The starting design was a 76-residue minibinder that laid two helices against a largely helical, hydrophobic surface of large ribosomal subunit protein uL10 from Thermoleophilia.

Target sequence: MNREEKAESIREIEARLDTTDTIIAADFRGLSVLEISALRSSLREADAQMTVVKNTLARRAVSAKDREVLLPYLTGPTGLVWVHGDAAVAAKALDTFATSHQALAVKGGILEGEELDADGIKQLAKLPSRDELIAKLAGGVAAPLRGLAGSMNNMITGLARSLAAVQSQKASEG

Starting binder sequence: DLEEIRRIFRIMMNLNDQMNRLVDRVEELLADADDDDDDDDDDREEIAEPLEEMDETQENFVIYSAKVKRLIAELQ

Predicted starting complex, target first:
Amino acid sequence: MNREEKAESIREIEARLDTTDTIIAADFRGLSVLEISALRSSLREADAQMTVVKNTLARRAVSAKDREVLLPYLTGPTGLVWVHGDAAVAAKALDTFATSHQALAVKGGILEGEELDADGIKQLAKLPSRDELIAKLAGGVAAPLRGLAGSMNNMITGLARSLAAVQSQKASEG
Amino acid sequence: DLEEIRRIFRIMMNLNDQMNRLVDRVEELLADADDDDDDDDDDREEIAEPLEEMDETQENFVIYSAKVKRLIAELQ
Repeated sequence: MNREEKAESIREIEARLDTTDTIIAADFRGLSVLEISALRSSLREADAQMTVVKNTLARRAVSAKDREVLLPYLTGPTGLVWVHGDAAVAAKALDTFATSHQALAVKGGILEGEELDADGIKQLAKLPSRDELIAKLAGGVAAPLRGLAGSMNNMITGLARSLAAVQSQKASEG
Repeated sequence: DLEEIRRIFRIMMNLNDQMNRLVDRVEELLADADDDDDDDDDDREEIAEPLEEMDETQENFVIYSAKVKRLIAELQ
């Protein structure tokens, strides 16, 4: 890639950073051309686009646009998924593909400007879409939606126990 | 640090409370729907707003739970 092509690539990444606040980084190494094409189609259905980036150029664009939270994920071969639609739908498309294609590895990303690691992206993928919520209500009952609130409370309780364990250990050590 | 962790727990608890209120609102709208489905387009629009807010609430919860998990790990 010559100097002019590098500059154009950086400008393109910068332009996308200006218009997109939800971005997922993935390692696509080992996917066949056919598999990459299938992934691109699934992402397009989720109103998202994948761009393969050269990390040195992406780091320059990210730094120029004050998106340094992405820097930890720009290691190794990187595809950036630019999400324009529902973030949970795009994350689910990636997670579903990664389940059947071990070569795809989600690294992390940004959700509405906020950093998520790979576990965060996986949790985002588990969220029901609005269409799925409407389908759950087809029976005229809200009980499946109550379960979502229960799952949130269970996670809060689990994290609180983790914090208490850390604080207890530190108090013993001090 | 511990103060930031406590702040995030308060936010997550507020998001959980918001989720329960949104579910309560959906239950109320379902109960208020007329017995027939022949002209309920307005009811569908009424339910769409709380569902969209549920989406946003869940996404914010994922963000804050990831943050607090990281901060707790850093204390170890």

Binder helix 1 ran along the target from Leu137 to Leu163. Helix 2 returned beside it, reaching from the target's strand residues Leu111, Glu114 and Leu116 to its Lys170. All structures and changes in binding described here were computed, and none was checked by experiment. Each variant carried one binder mutation and was compared with the template, the best design at that point.

The p.Phe9Leu variant ranked far lower than the starting design. In helix 1, Phe9 had rested against target Ile156, Leu159 and Ala160. The leucine variant could not be placed reliably on the target, so its contacts were unknown, but the smaller side chain may have left this patch underfilled.

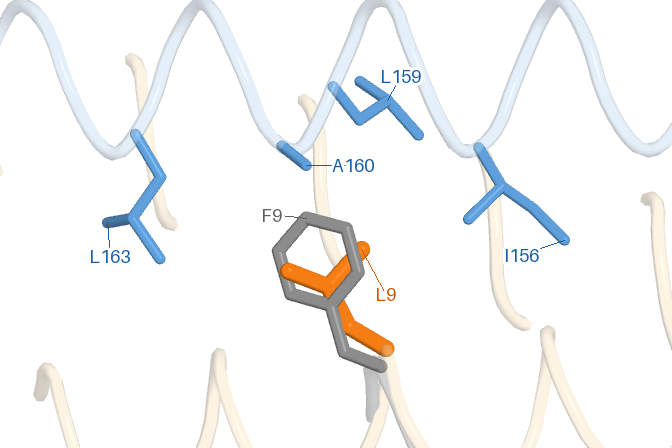
Binder p.Phe9Leu, with the old side chain in gray, the new one in orange, and target Ile156, Leu159, Ala160 and Leu163 in blue. In every panel, a dashed line is a polar contact in that particular model; some don't hold up in repeat predictions, and the text doesn't count them.

A large loss was predicted for p.Thr57Met. Thr57, in helix 2, had only grazed target Met152, and the variant gave no dependable model of the complex. Methionine may have been too long for the space available.

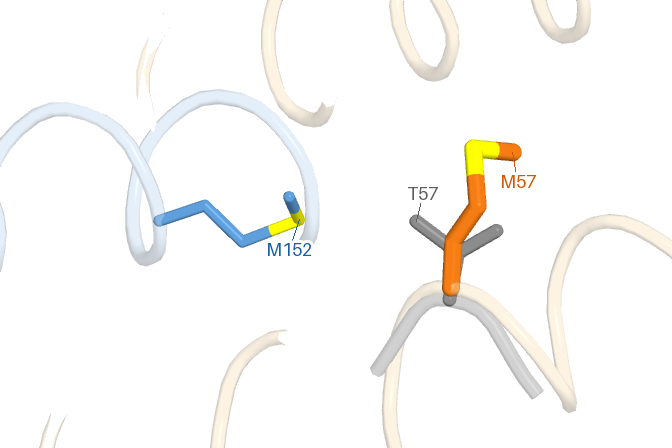
Binder p.Thr57Met beside target Met152.

The p.Leu15Ala mutation was predicted to impair binding. Leu15, in helix 1, had made only marginal contact with target Met152, and the binder's position became uncertain with alanine. So faint a contact did not readily explain the loss.

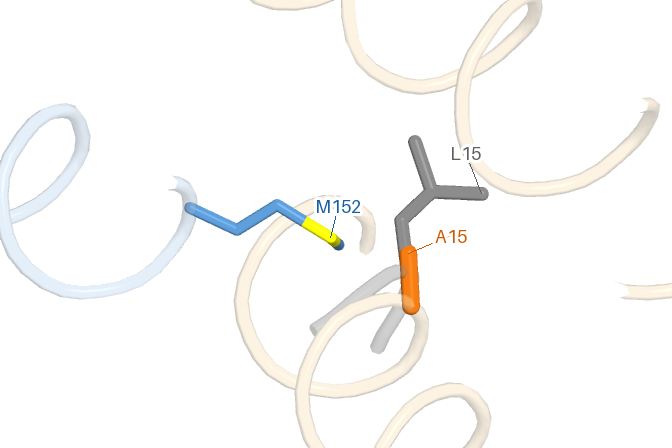
Binder p.Leu15Ala beside target Met152.

With p.Glu27Asp, the design ranked higher and became the template. Glu27, in helix 1, had lain against target Ala142 and formed a salt bridge with target Arg146; aspartate kept only the Ala142 contact. Elsewhere, binder Asp55 no longer sat close to the like charge of target Asp86. Relief of that repulsion, or a better fit of the shorter side chain, may have outweighed the lost bridge.

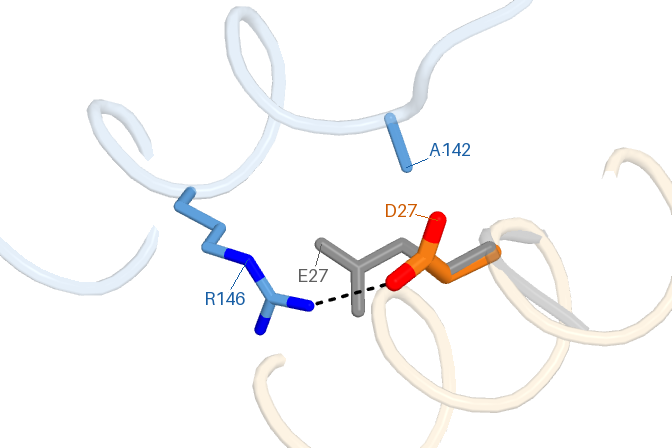
Binder p.Glu27Asp with target Ala142 and Arg146.

Adding p.Val23Ile gave a predicted gain, and the mutation was carried forward. At this helix 1 position, both valine and isoleucine nestled against target Leu145 and Arg146. Isoleucine keeps valine's branched shape and adds one carbon, which probably filled the same site more completely.

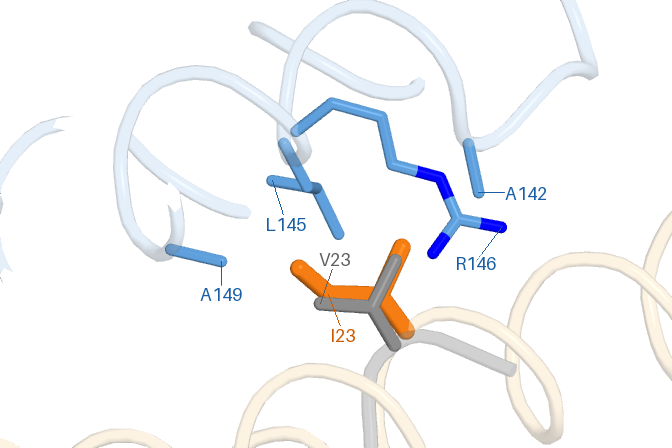
Binder p.Val23Ile among target Ala142, Leu145, Arg146 and Ala149.

The p.Leu15Trp variant ranked lower. Like leucine, tryptophan merely brushed target Met152, so the contacts offered no explanation. Since alanine had also fared worse, leucine's intermediate size may have suited the binder's own fold.

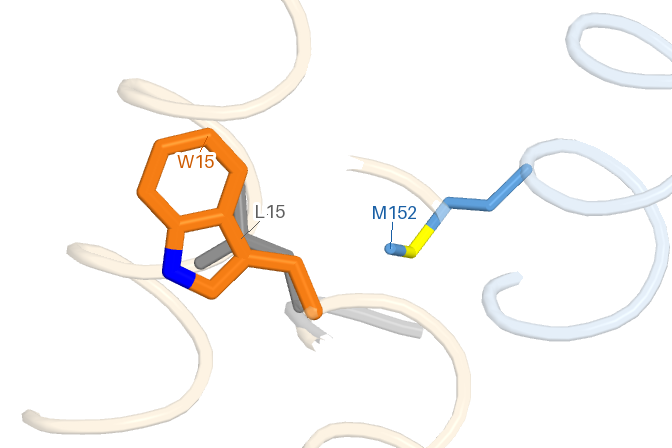
Binder p.Leu15Trp beside target Met152.

For p.Leu51Phe, the prediction was a large loss. Leu51, in helix 2, had met target Leu133 and Leu137, whereas phenylalanine lay against target Leu127, Ser129, Arg130 and Leu133. Binder Asp27 and Leu30 both lost target Ala142, and Leu30 traded target Val141 for Leu137. Binder Met19 and Asp55 gained target Leu148 and Leu127, respectively. These scattered changes suggested that the rigid ring had pushed the binder into a less favorable seat.

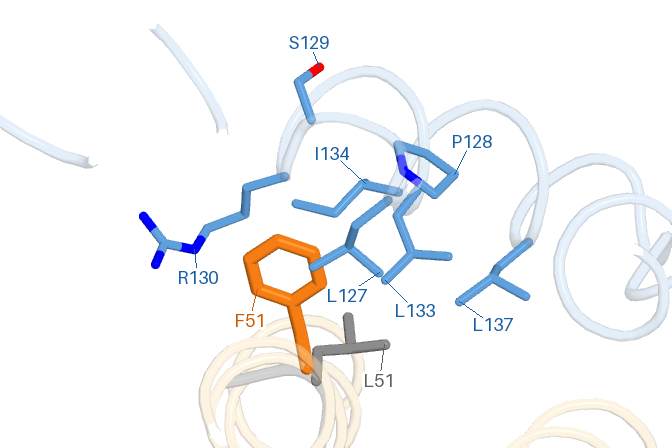
Binder p.Leu51Phe with target residues including Leu127, Ser129, Arg130, Leu133 and Leu137.

The p.Phe61Trp mutation was predicted to impair binding severely. From helix 2, Phe61 had pressed into a hydrophobic patch of target Met152, Met155 and Ile156. No trustworthy arrangement emerged with tryptophan, whose double ring was plausibly too bulky there.

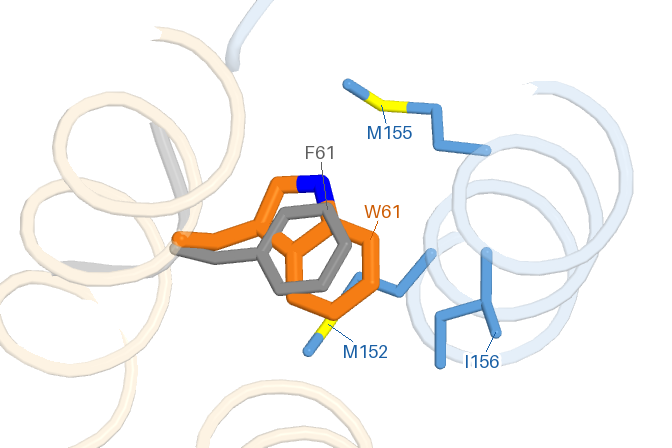
Binder p.Phe61Trp with target Met152, Met155 and Ile156.

The p.Asp55Ile mutation was predicted to improve binding and joined the template. Asp55, in helix 2, had only skimmed target Pro128, Arg130 and Leu133. Isoleucine settled against the latter two, while binder Gln58 gained contact with target Pro128. A nonpolar side chain probably suited the leucine and the aliphatic stem of the arginine better than a carboxylate, which is costly to shield from water.

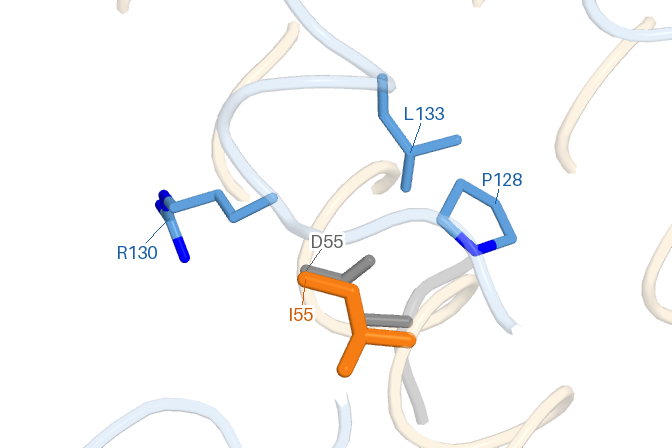
Binder p.Asp55Ile with target Pro128, Arg130 and Leu133.

The ranking was essentially unchanged by p.Gln58Leu, which was not retained. Leucine preserved this helix 2 position's contacts with target Leu127 and Pro128 and also reached target Met152. An extra hydrophobic contact thus did not guarantee a predicted gain.

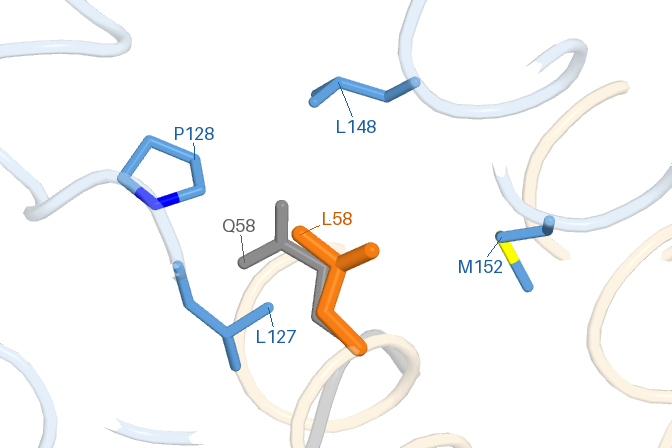
Binder p.Gln58Leu among target Leu127, Pro128, Leu148 and Met152.

The p.Ile5Thr variant ranked about level with the template and was set aside. Near the start of helix 1, threonine leaned on target Leu163 as isoleucine had. Binder Phe9 gained target Leu163, binder Val68 gained target Leu159, and binder Asp27 formed a hydrogen bond to the backbone of target Ala142. Binder Leu75, however, lost target Val166, and these shifts may have offset one another.

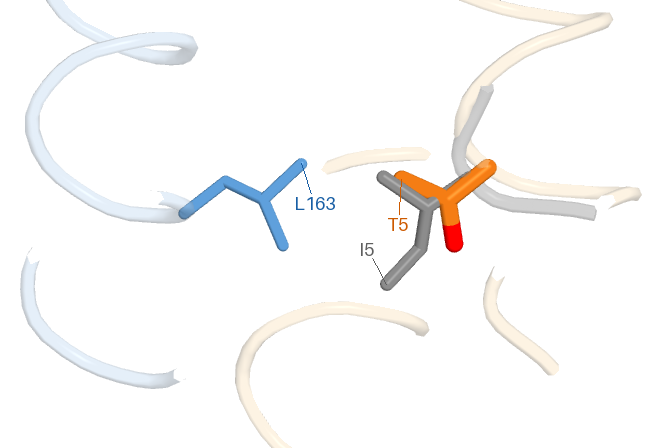
Binder p.Ile5Thr beside target Leu163.

Neither a clear gain nor a clear loss was predicted for p.Asp27Ala, so aspartate stayed. Its contact with target Ala142 dwindled to a light touch with alanine. This tolerance suggested that the earlier gain at this position owed more to removing glutamate than to any particular interaction of aspartate.

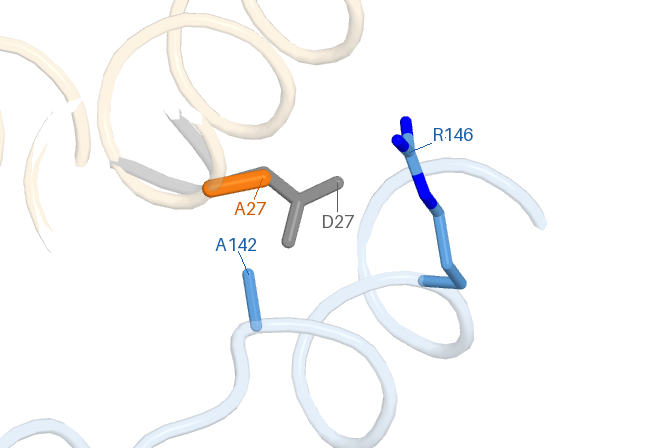
Binder p.Asp27Ala with target Ala142 and Arg146.

The p.Leu75Ala mutation left predicted binding about the same and was not adopted. At the end of helix 2, Leu75 had contacted target Val166 and made a backbone hydrogen bond to target Lys170; alanine scarcely reached either. The salt bridge between binder Lys67 and target Glu114 also disappeared, implying that these interactions contributed little.

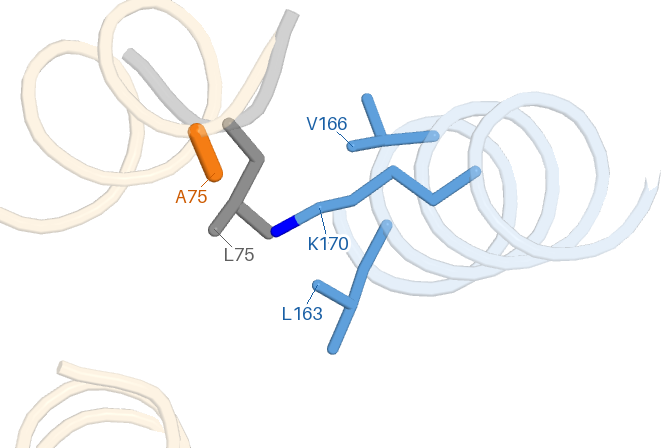
Binder p.Leu75Ala with target Leu163, Val166 and Lys170.

With p.Asn20Ser, the ranking hardly moved and the template was kept. Both asparagine and serine, in helix 1, made only glancing contact with target Arg146 and Ala149. Binder Asp27 gained a salt bridge to target Arg146 without evident benefit, consistent with a minor role for its charge.

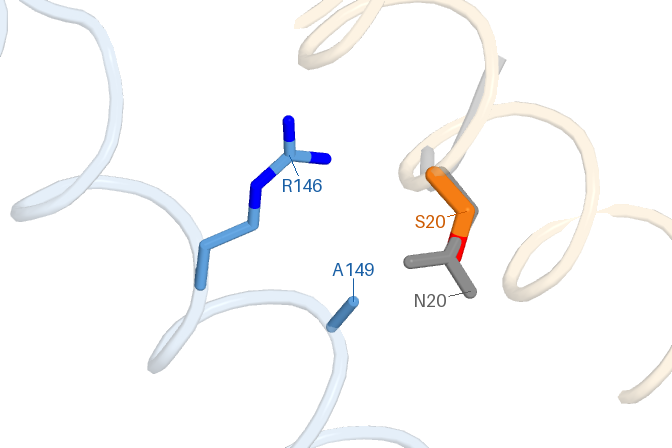
Binder p.Asn20Ser with target Arg146 and Ala149.

The p.Ile23Asp variant ranked far lower. Ile23 had fitted against target Leu145 and Arg146, and with aspartate no reliable complex was obtained. Despite the nearby positive charge, the site apparently called for nonpolar bulk, as the earlier gain from valine to isoleucine had also suggested.

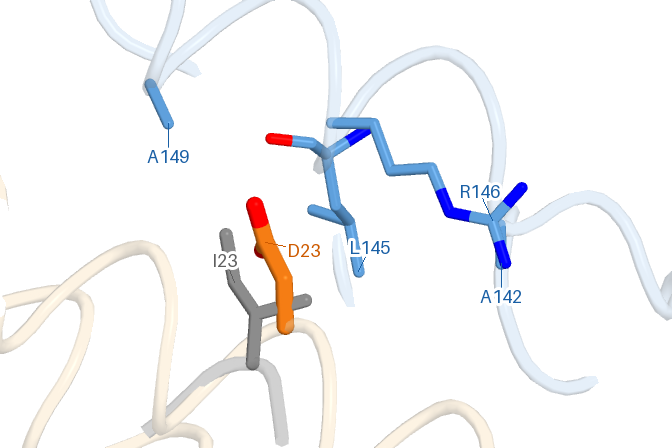
Binder p.Ile23Asp among target Ala142, Leu145, Arg146 and Ala149.

The best design overall combined p.Glu27Asp, p.Val23Ile and p.Asp55Ile. It ranked far higher than the starting design, and its interface was predicted with confidence.

Final binder sequence: DLEEIRRIFRIMMNLNDQMNRLIDRVDELLADADDDDDDDDDDREEIAEPLEEMIETQENFVIYSAKVKRLIAELQ

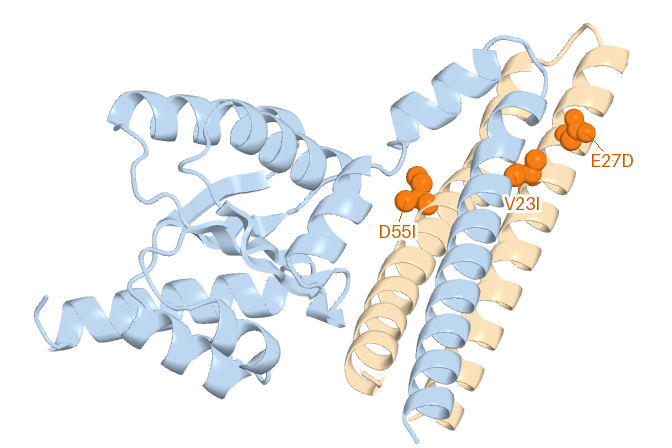
The final complex, with the target in pale blue, the binder in pale orange, and the mutated side chains Ile23, Asp27 and Ile55 as orange spheres.

Taken together, the predictions favored hydrophobic side chains of closely matched size along both binder helices. These were phenylalanine at position 9, against target Ile156, Leu159 and Ala160; phenylalanine at 61, against target Met152, Met155 and Ile156; isoleucine at 23, against target Leu145 and Arg146; and leucine at 51 with isoleucine at 55, around target Leu133. They also favored a side chain shorter than glutamate at binder position 27, and keeping binder Leu15 and Thr57 despite their faint contacts. Binder positions 5, 20, 58 and 75 each tolerated the one substitution tried. The changes most strongly disfavored were a negative charge at 23, leucine in place of the ring at 9, and added bulk at 51, 57 or 61.